# Design review: a minibinder against a Pedobacter CARDB domain-containing protein

Target, a CARDB domain-containing protein from Pedobacter: MMKKILMITTLLISGLYSANAQKGKKTDVVVNPNVPAARALPDLTFDLVPVIVTGGSGVEKVPGTKRDIKMGINFIVKNIGMVNAKPSMVYAEYSFMGTQRVGNEIRETMIHRQSEQVTIPAVAMGKDELVKQVFIFRNTPENAYGKEIKLRLVIVATGVGSQNELSKANNSSAEITMNMIP

Starting binder: KGKSGLSQDENDRALLRLNRALREIMATYSDPEEARRAIIELGQEYVRDTGADVEGVAIVVRQFLQNIEARAARRRRAAAAARRRSSRSRRRRR

Modelled complex:
């Protein structure tokens, strides 16, 4: 008797959430009715290792610019959270050992550069999305050319283009080692 | 695509799985000849076992072979420079 009443109530709540999802984008708002509200958050992370699909060394010069470069990268974003994620933003970041003026001296230091941010589509709860993007880096430092670089993708954790997540500690991809030879 | 039975999405995802596997080979083998052999063999087996697009697999495999060669070349240059520094030091001490 009580199990049938609880089952009917659960089915009714699920039906309301399904109807709401049909009203919007199918991947947008799916809320598990048994999840406490404080834990009803998405959790975006990368899966597998991103593939650089740009030919040659994996990086090309942006035509008509002196030092802008681009990389075509395919990657997977997975939502391991409790509800559907909204669209979000991602950037690529690379690092290399370069030089920096410190007072009157030139010293070796790890230099980091970020691409312009690009979009990630909405990712349904428990699903992943294969994303294909082109990452543009403006004004590439001259001392980066010819160097081995370490590249990673980063889902925007704060500010514009971010959303609340169960965890933001997992928002970076595996690192890719490549050579900066556009 | 074509005869493979893989959709474009499945093929693209297969390349990300391959990339992860080849990255693990790079961490496993320190000898460049063994690493090259393992990478090429895995790429060939991967096409056979999964039906992934040959051209896509070739792109991924070539990136790893390129990285192996670039590292070997850097090691050769570093060794040559070290020999030149040692030779200059001995000559100056006359």
């Amino acid at each position: 008797m009580m199990k049938k009443i609880l089952m009917i109530t659960t089915l009714l709540i699920s039906g309301l959430y399904s109807a709401n999802a049909q009203k919007g984008k199918k991947t947008d708002v799916v809320v598990n009715p048994n999840v406490p509200a404080a834990r009803a958050l998405p959790d975006l992370t990368f899966d597998l290792v991103p593939v650089i699909v740009t030919g040659g060394s994996g990086v090309e010069k942006v035509p008509g610019t002196k030092r802008d470069i681009k990389m075509g990268i395919n990657f997977i974003v997975k939502n391991i959270g409790m509800v559907n994620a909204k669209p979000s933003m991602v950037y690529a970041e690379y690092s290399f050992m370069g030089t920096q003026r410190v007072g009157n001296e030139i010293r070796e230091t790890m230099i980091h550069r970020q691409s312009e941010q690009v979009t990630i589509p909405a990712v349904a709860m428990g699903k992943d999305e294969l994303v294909k993007q082109v990452f543009i880096f403006r004004n590439t430092p001259e001392n980066a050319y010819g160097k081995e670089i370490k590249l990673r993708l980063v889902i925007v954790a704060t500010g514009v283009g971010s959303q609340n997540e169960l965890s933001k500690a997992n928002n970076s991809s595996a690192e890719i080692t490549m050579n900066m030879i556009p | 695509k074509g005869k493979s039975g893989l959709s474009q999405d499945e093929n693209d995802r297969a390349l990300l799985r391959l990339n992860r596997a080849l990255r693990e080979i790079m961490a496993t083998y320190s000898d460049p000849e063994e690493a090259r052999r393992a990478i090429i063999e895995l790429g060939q087996e991967y096409v056979r076992d999964t039906g992934a697009d040959v051209e896509g697999v070739a792109i991924v495999v070539r990136q790893f072979l390129q990285n192996i060669e670039a590292r070997a070349a850097r090691r050769r240059r570093a060794a040559a420079a070290a020999r030149r520094r040692s030779s200059r030091s001995r000559r100056r001490r006359r």

All structures and effects of edits described here were computed by structure prediction, not measured.

## Round 1

R17Y/R71P changed binder R17, which rested on target L48, and R71, which formed a salt bridge with target E148 near the like-charged K150. Predicted binding held steady, and the starting design remained the current lead. Y17 still met target L48, P71 made no lasting contact, and the pose shifted. The E148 bridge seemed dispensable, perhaps because repulsion from K150 offset it.

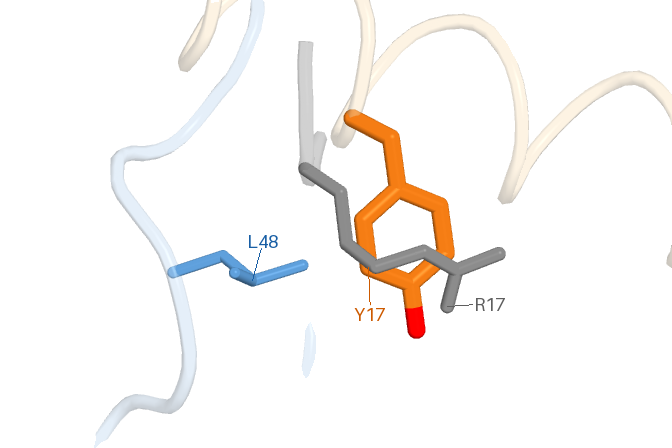
R17Y beside target L48, with the old side chain gray, the new one orange and target residues blue. These views use one predicted model apiece and draw its polar contacts as dashes; the text counts only contacts that most of the models share.

## Round 2

R23L/I59R replaced binder R23, which touched target V49 and hydrogen-bonded to the E175 backbone, and I59, which grazed target I52. With the current lead as baseline, the pair raised predicted affinity and was carried forward. In a shifted pose, L23 kept the V49 contact without the hydrogen bond, while R59 only brushed target I52 and V53. Leucine plausibly suited the nonpolar valine, though neither edit was tested alone.

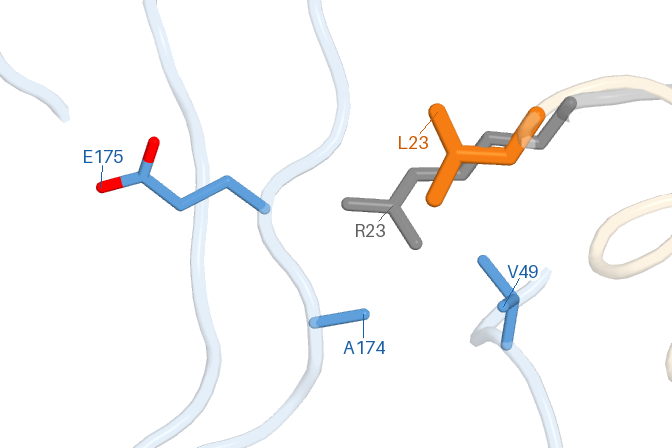
R23L with target V49, A174 and E175.

## Round 3

D12E/L16I/N67L altered both contacting helices. Binder D12 touched target L130 and paired with K132; binder L16 sat among target L48, V49, V51, N74, F75, I76 and L130; binder N67 hydrogen-bonded to the target T177 backbone. The variant was a far weaker predicted binder than the current lead.

E12 traded its salt bridge for a hydrogen bond to target N74, I16 lost target V49 and L130, and L67 lay against target E148 and T177 without the backbone bond. Poorer fit of the beta-branched isoleucine or either polar loss could have been responsible.

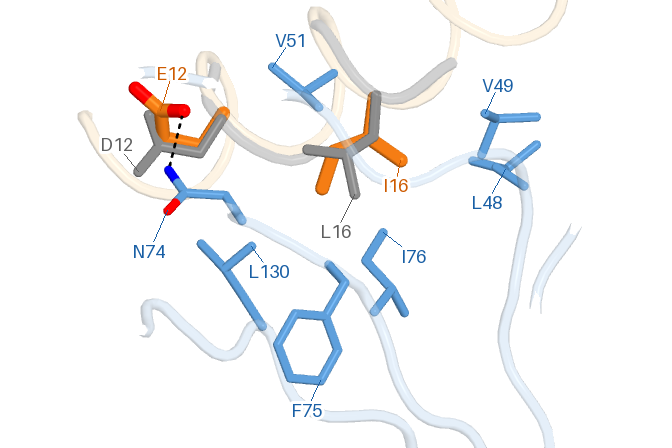
L16I and D12E near target V49, V51, N74 and L130, with the old binder overlaid on the new pose.

## Round 4

Q8E/R59L/Q63R changed binder Q8, which grazed target K132, R59, which brushed target I52 and V53, and Q63, which hydrogen-bonded to the target I52 backbone. Modelled binding rose, and this variant became the current lead.

E8 formed a salt bridge with target K132, and L59 settled against target V53. R63 bonded to the backbone of target I52, T54 and G56 and leaned on S57. The pose shifted, and binder Q66 also bonded to the G56 backbone. Charge pairing, nonpolar packing and backbone bonding may each have contributed.

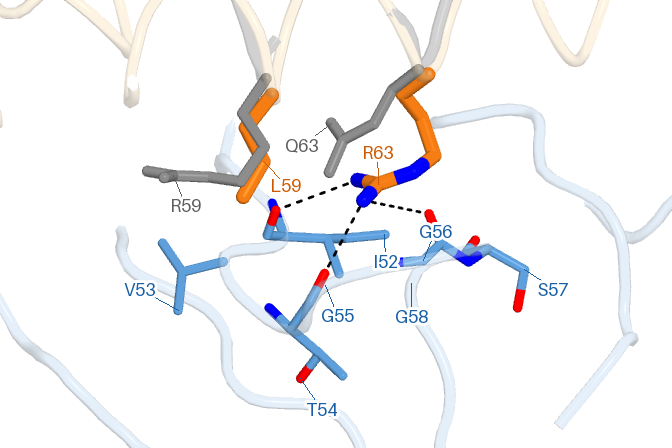
Q63R and R59L along the target loop from I52 to G58.

## Round 5

E8P/D12E/N19D changed binder E8 and D12, both paired with target K132, and N19, which touched target V49 and V51 and bonded to the P50 backbone. Against the current lead, these edits sharply lowered predicted affinity. No reliable pose emerged. Proline may have disturbed the helix, and aspartate lacks the amide with which asparagine can donate a hydrogen bond.

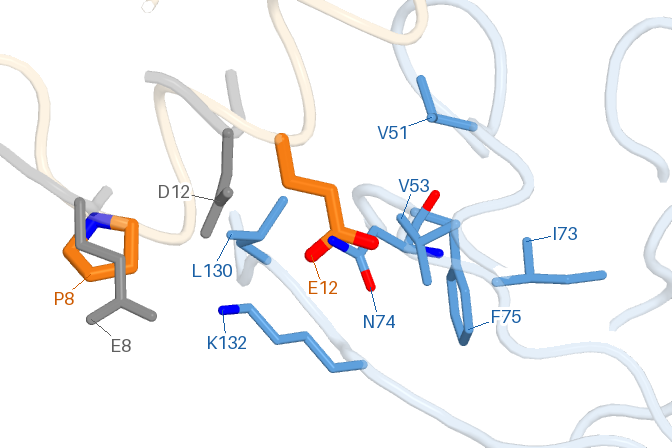
D12E and E8P near target N74, L130 and K132, with the variant overlaid on the earlier pose.

## Round 6

D12L/R63Y replaced binder D12, a partner of target L130 and K132, and R63, which bonded along the target's I52 to G56 backbone. The variant was predicted to bind far more weakly than the current lead. It could not be placed with confidence, so contacts did not reveal which edit was responsible.

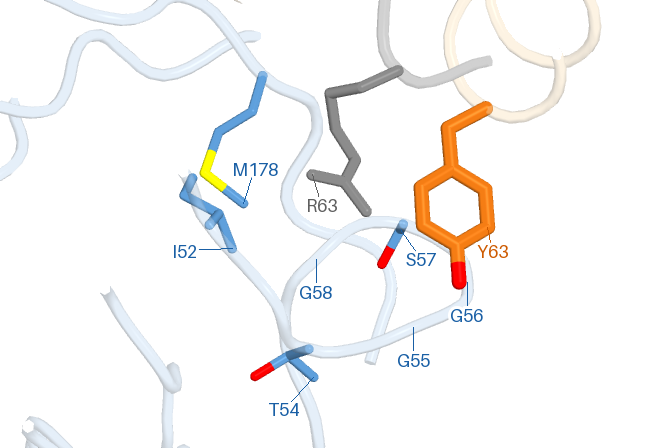
R63Y near target I52, T54, G56 and M178, with the variant superimposed on the earlier pose.

## Round 7

R20F/Q66Y changed binder R20, which lay across target L48 and V49, and Q66, which bonded to the target G56 backbone. Predicted binding dropped steeply. F20 kept the same neighbours, while Y66 rested on target G56 and S57 without the hydrogen bond. The pose shifted, with binder L16 losing target L48 and V49 and binder R17 losing L48. The rings may have pushed the first helix out of position.

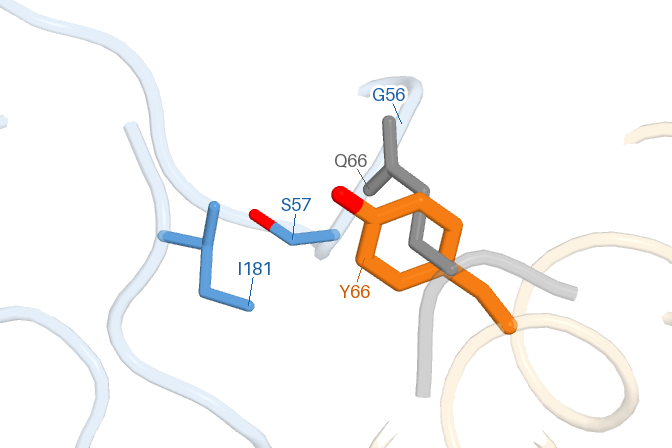
Q66Y with target G56, S57 and I181.

## Round 8

R17E/L23V/A70F changed binder R17, L23 and A70, which respectively touched target L48, touched V49 and grazed N179. Relative to the current lead, the edits lowered expected affinity. E17 stayed on target L48 and F70 reached target N179 and I181, but V23 hardly reached target V49, which binder L16 and N19 also lost. Looser packing there probably outweighed anything the phenylalanine added.

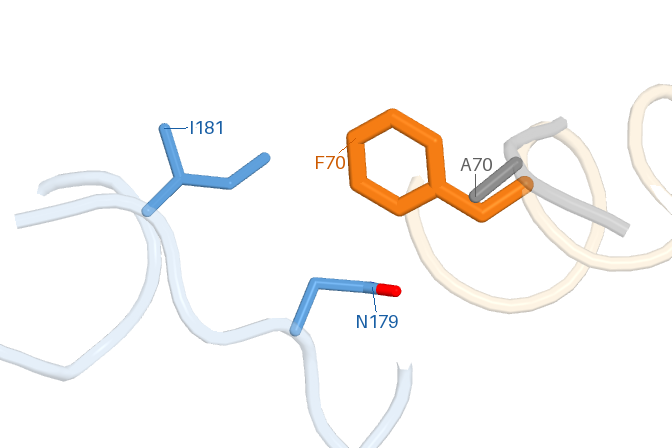
A70F with target N179 and I181.

## Round 9

E8F/N19E replaced binder E8, paired with target K132, and N19, bonded to the target P50 backbone. Set against the current lead, this was a much weaker binder in the prediction. F8 found no stable partner, and E19 lay on target V49 and V51 without the hydrogen bond. The pose moved, and binder R63 and Q66 lost their bonds to target G56. Placing a carboxylate against valines was a likely cost, alongside the lost salt bridge.

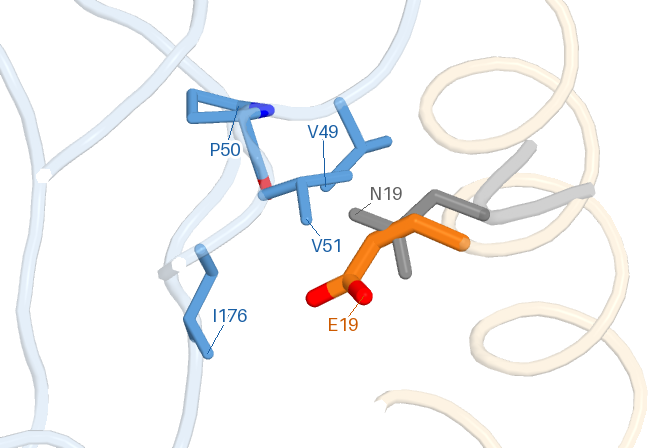
N19E near target V49, P50 and V51, with the old binder overlaid on the new pose.

## Round 10

L16T/L23Y changed binder L16, nestled among target L48, V49, V51, F75, I76 and L130, and L23, which touched target V49. Computed binding fell sharply, and no trustworthy pose was found. Threonine was probably too small and polar for that hydrophobic patch, although tyrosine may also have crowded V49.

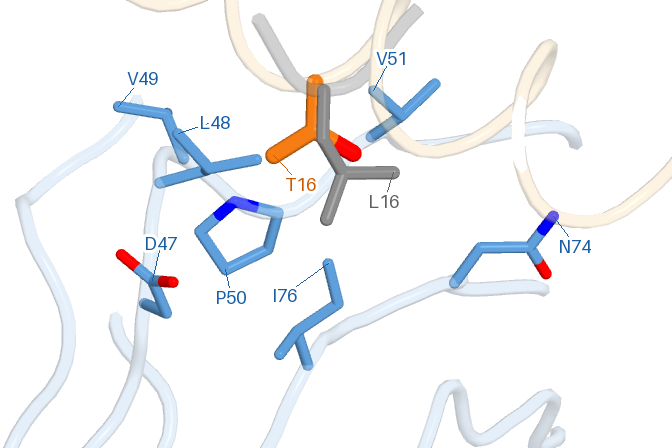
L16T near target L48, V49, V51 and I76, with the variant overlaid on the earlier pose.

## Round 11

D9N/Q66L changed binder D9, which skimmed target L130, and Q66, which bonded to the target G56 backbone. With the current lead as baseline, the pair greatly lowered predicted affinity. In a shifted pose, N9 still skimmed target L130, while L66 only grazed target G56 and N179. The lost hydrogen bond was a plausible cause, though removing the charge at binder position 9 could also have mattered.

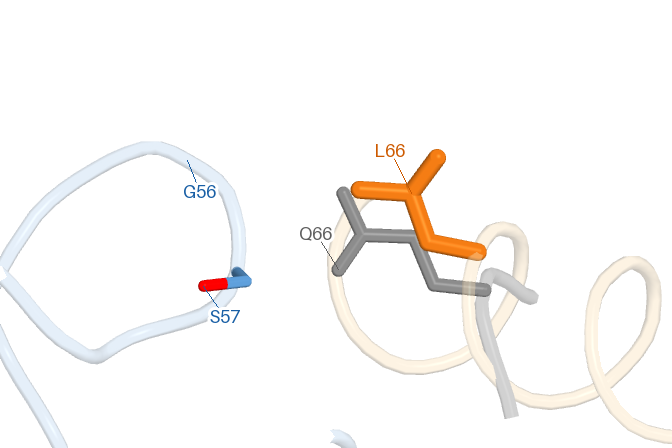
Q66L with target G56 and S57.

## Round 12

E8L/N19D replaced binder E8, the partner of target K132, and N19, which met target V49, P50 and V51. The variant was a far weaker predicted binder than the current lead and had no dependable pose. As in rounds 5 and 9, an acid at binder position 19 came with the loss of E8, so their effects could not be separated.

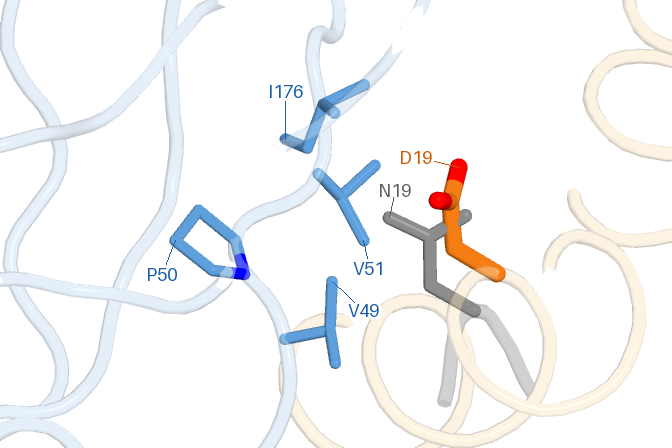
N19D near target V49, P50 and V51, with the variant superimposed on the earlier pose.

## Round 13

R13K/R20G/N67Y changed binder R13, which touched target I76 and paired with D128, R20, which covered target L48 and V49, and N67, which bonded to target T177 and N179. Modelled binding dropped heavily, and the binder's placement was uncertain. Glycine may have cost packing and helix stability, while lysine and tyrosine may not have reproduced the earlier polar contacts.

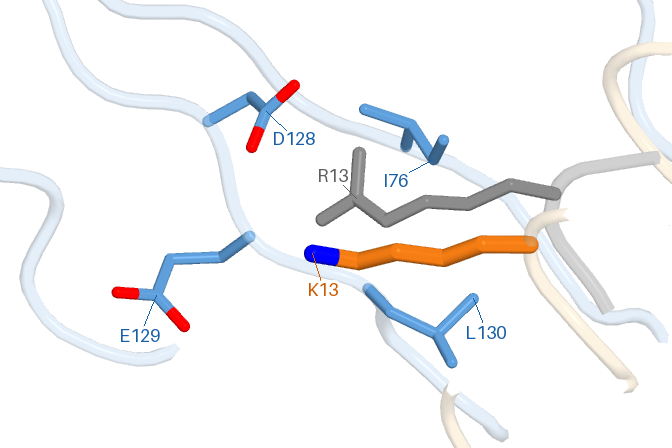
R13K with target I76, D128, E129 and L130.

## Round 14

R63L/A70M replaced binder R63, bonded to the backbone of target I52, T54 and G56, and A70, which scarcely reached target N179. The pair raised predicted affinity over the current lead and was carried forward.

L63 packed against target I52 and M178, and M70 against target N179 and I181. As the pose shifted, binder V60 met target V51 and binder R62 engaged target T54 and G55, while binder Q66 lost its bond to target G56. Broader nonpolar contact along the third helix apparently more than repaid the lost hydrogen bonds, though neither edit was isolated.

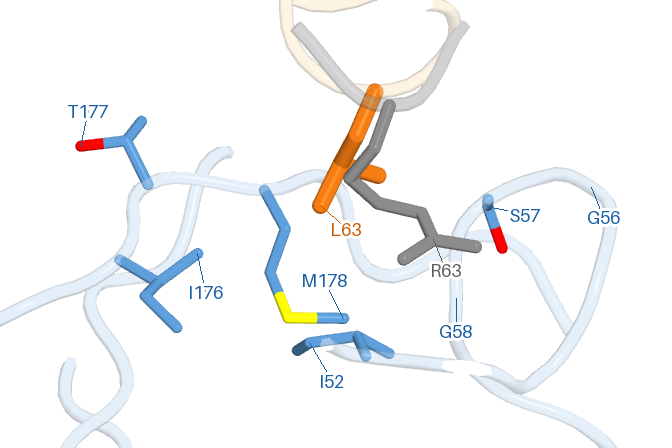
R63L near target I52, S57 and M178, with the old binder overlaid on the new pose.

## Round 15

E45R/R62S/L63M changed binder E45, which had no stable target contact, R62, bonded to the backbone of target T54 and G56, and L63, which touched target I52 and M178. The variant was predicted to be equivalent to the current lead and was not adopted. R45 and S62 had no lasting partners, and M63 touched target I52 and S57. The R62 bonds appeared optional, and methionine seemed an adequate substitute for leucine.

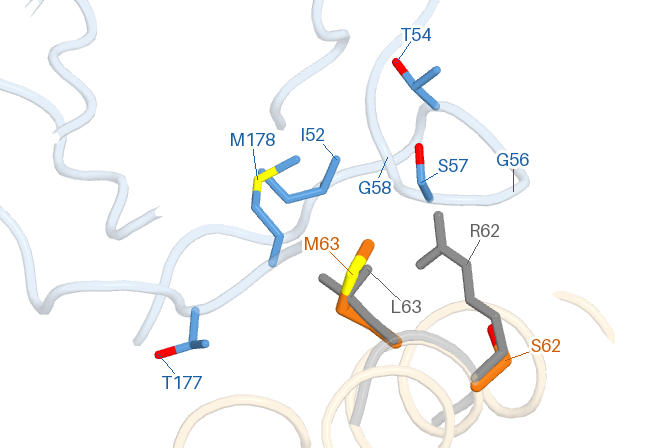
L63M and R62S with target I52, T54, G56, S57 and M178.

## Round 16

E24R/E41R reversed the charges of binder E24 and E41, neither in steady contact with the target. Predicted binding stayed about level, and the current lead was retained. Neither arginine gained a partner, and binder R62 slipped off target G55. Charge at these positions seemed to matter little.

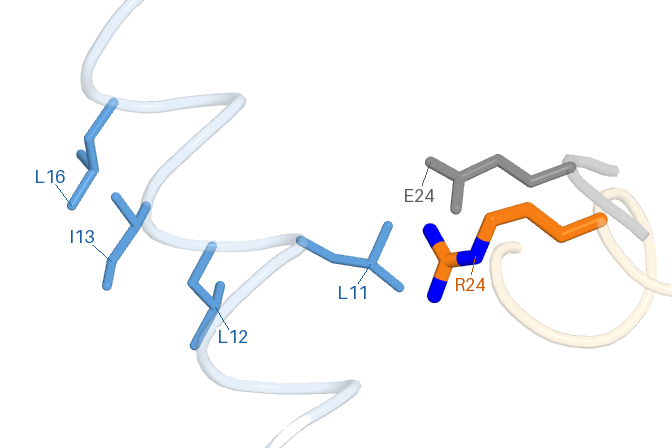
E24R with target L11, L12, I13 and L16.

## Round 17

D12Y/T28L/Q66T changed binder D12, which met target L130 and K132, T28, which had no regular contact, and Q66, now resting on target S57. Against the current lead, the edits greatly lowered computed affinity. With no credible pose, contacts offered no explanation. Tyrosine may have been too bulky, or beta-branched threonine unfavorable in the helix.

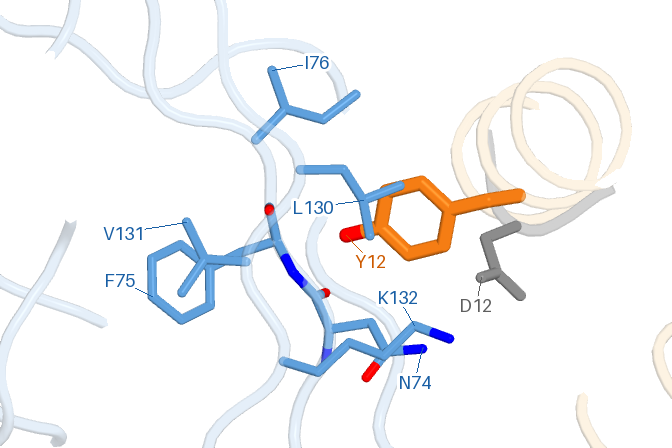
D12Y near target N74, L130 and K132, with the variant overlaid on the earlier pose.

## Round 18

D12A/E24R/R62A changed binder D12, which touched target L130 and paired with K132, the noncontacting E24, and R62, bonded to target T54 and G56. The variant roughly matched the current lead in predicted binding and was not kept. A12 still touched target L130, R24 and A62 made no stable contacts, and binder L63 lost target I52 as the pose moved. The D12 salt bridge thus appeared dispensable here, suggesting that earlier losses involving this position came from larger side chains or accompanying edits.

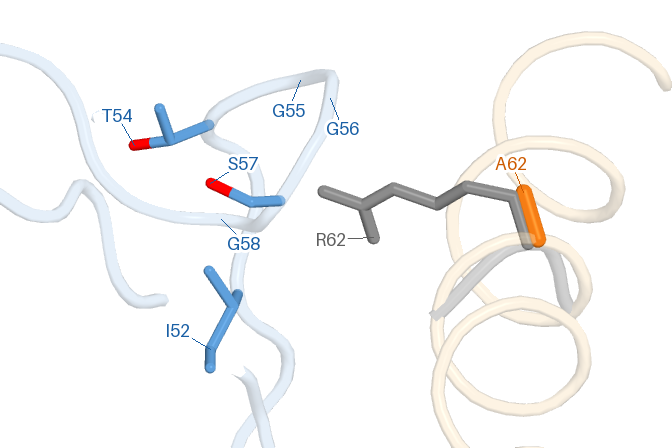
R62A along target I52 and T54 to G58.

## The resulting design and what the target wants

The best design came from round 14. It carried Q8E/R23L/I59L/Q63L/A70M, had a confidently modelled interface, and was predicted to bind far better than the start.

Final binder: KGKSGLSEDENDRALLRLNRALLEIMATYSDPEEARRAIIELGQEYVRDTGADVEGVALVVRLFLQNIEMRAARRRRAAAAARRRSSRSRRRRR

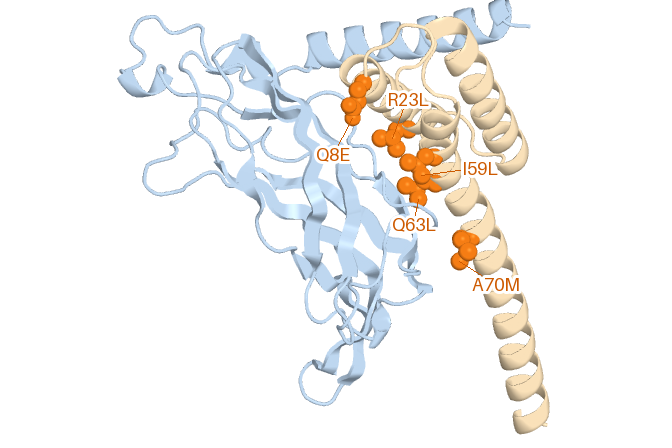
The final complex, with the target pale blue, the binder pale orange and side chains changed from the start as orange spheres.

Because every round combined edits, the preferences at single positions remained inferences. On the binder's first helix, the predictions favored leucine at 16 in the patch around target L48, V49, V51, F75 and I76, leucine at 23 on target V49, and a neutral hydrogen-bond donor, N19, at the target P50 backbone. Around these, binder R20 covered target L48 and V49, while binder E8 and R13 complemented the charges of target K132 and D128.

On the third helix, they favored aliphatic or methionine side chains at 59, 63 and 70, facing target V53, I52 with M178, and I181 respectively, along with the amides Q66 and N67. Binder positions 24, 41, 45 and 62 tolerated change, as did 17 and 71 in the starting design.

The predictions argued against acids at binder position 19, beta-branched residues at 16 or 23, residues larger than aspartate at 12, and replacing R20, Q66 or N67.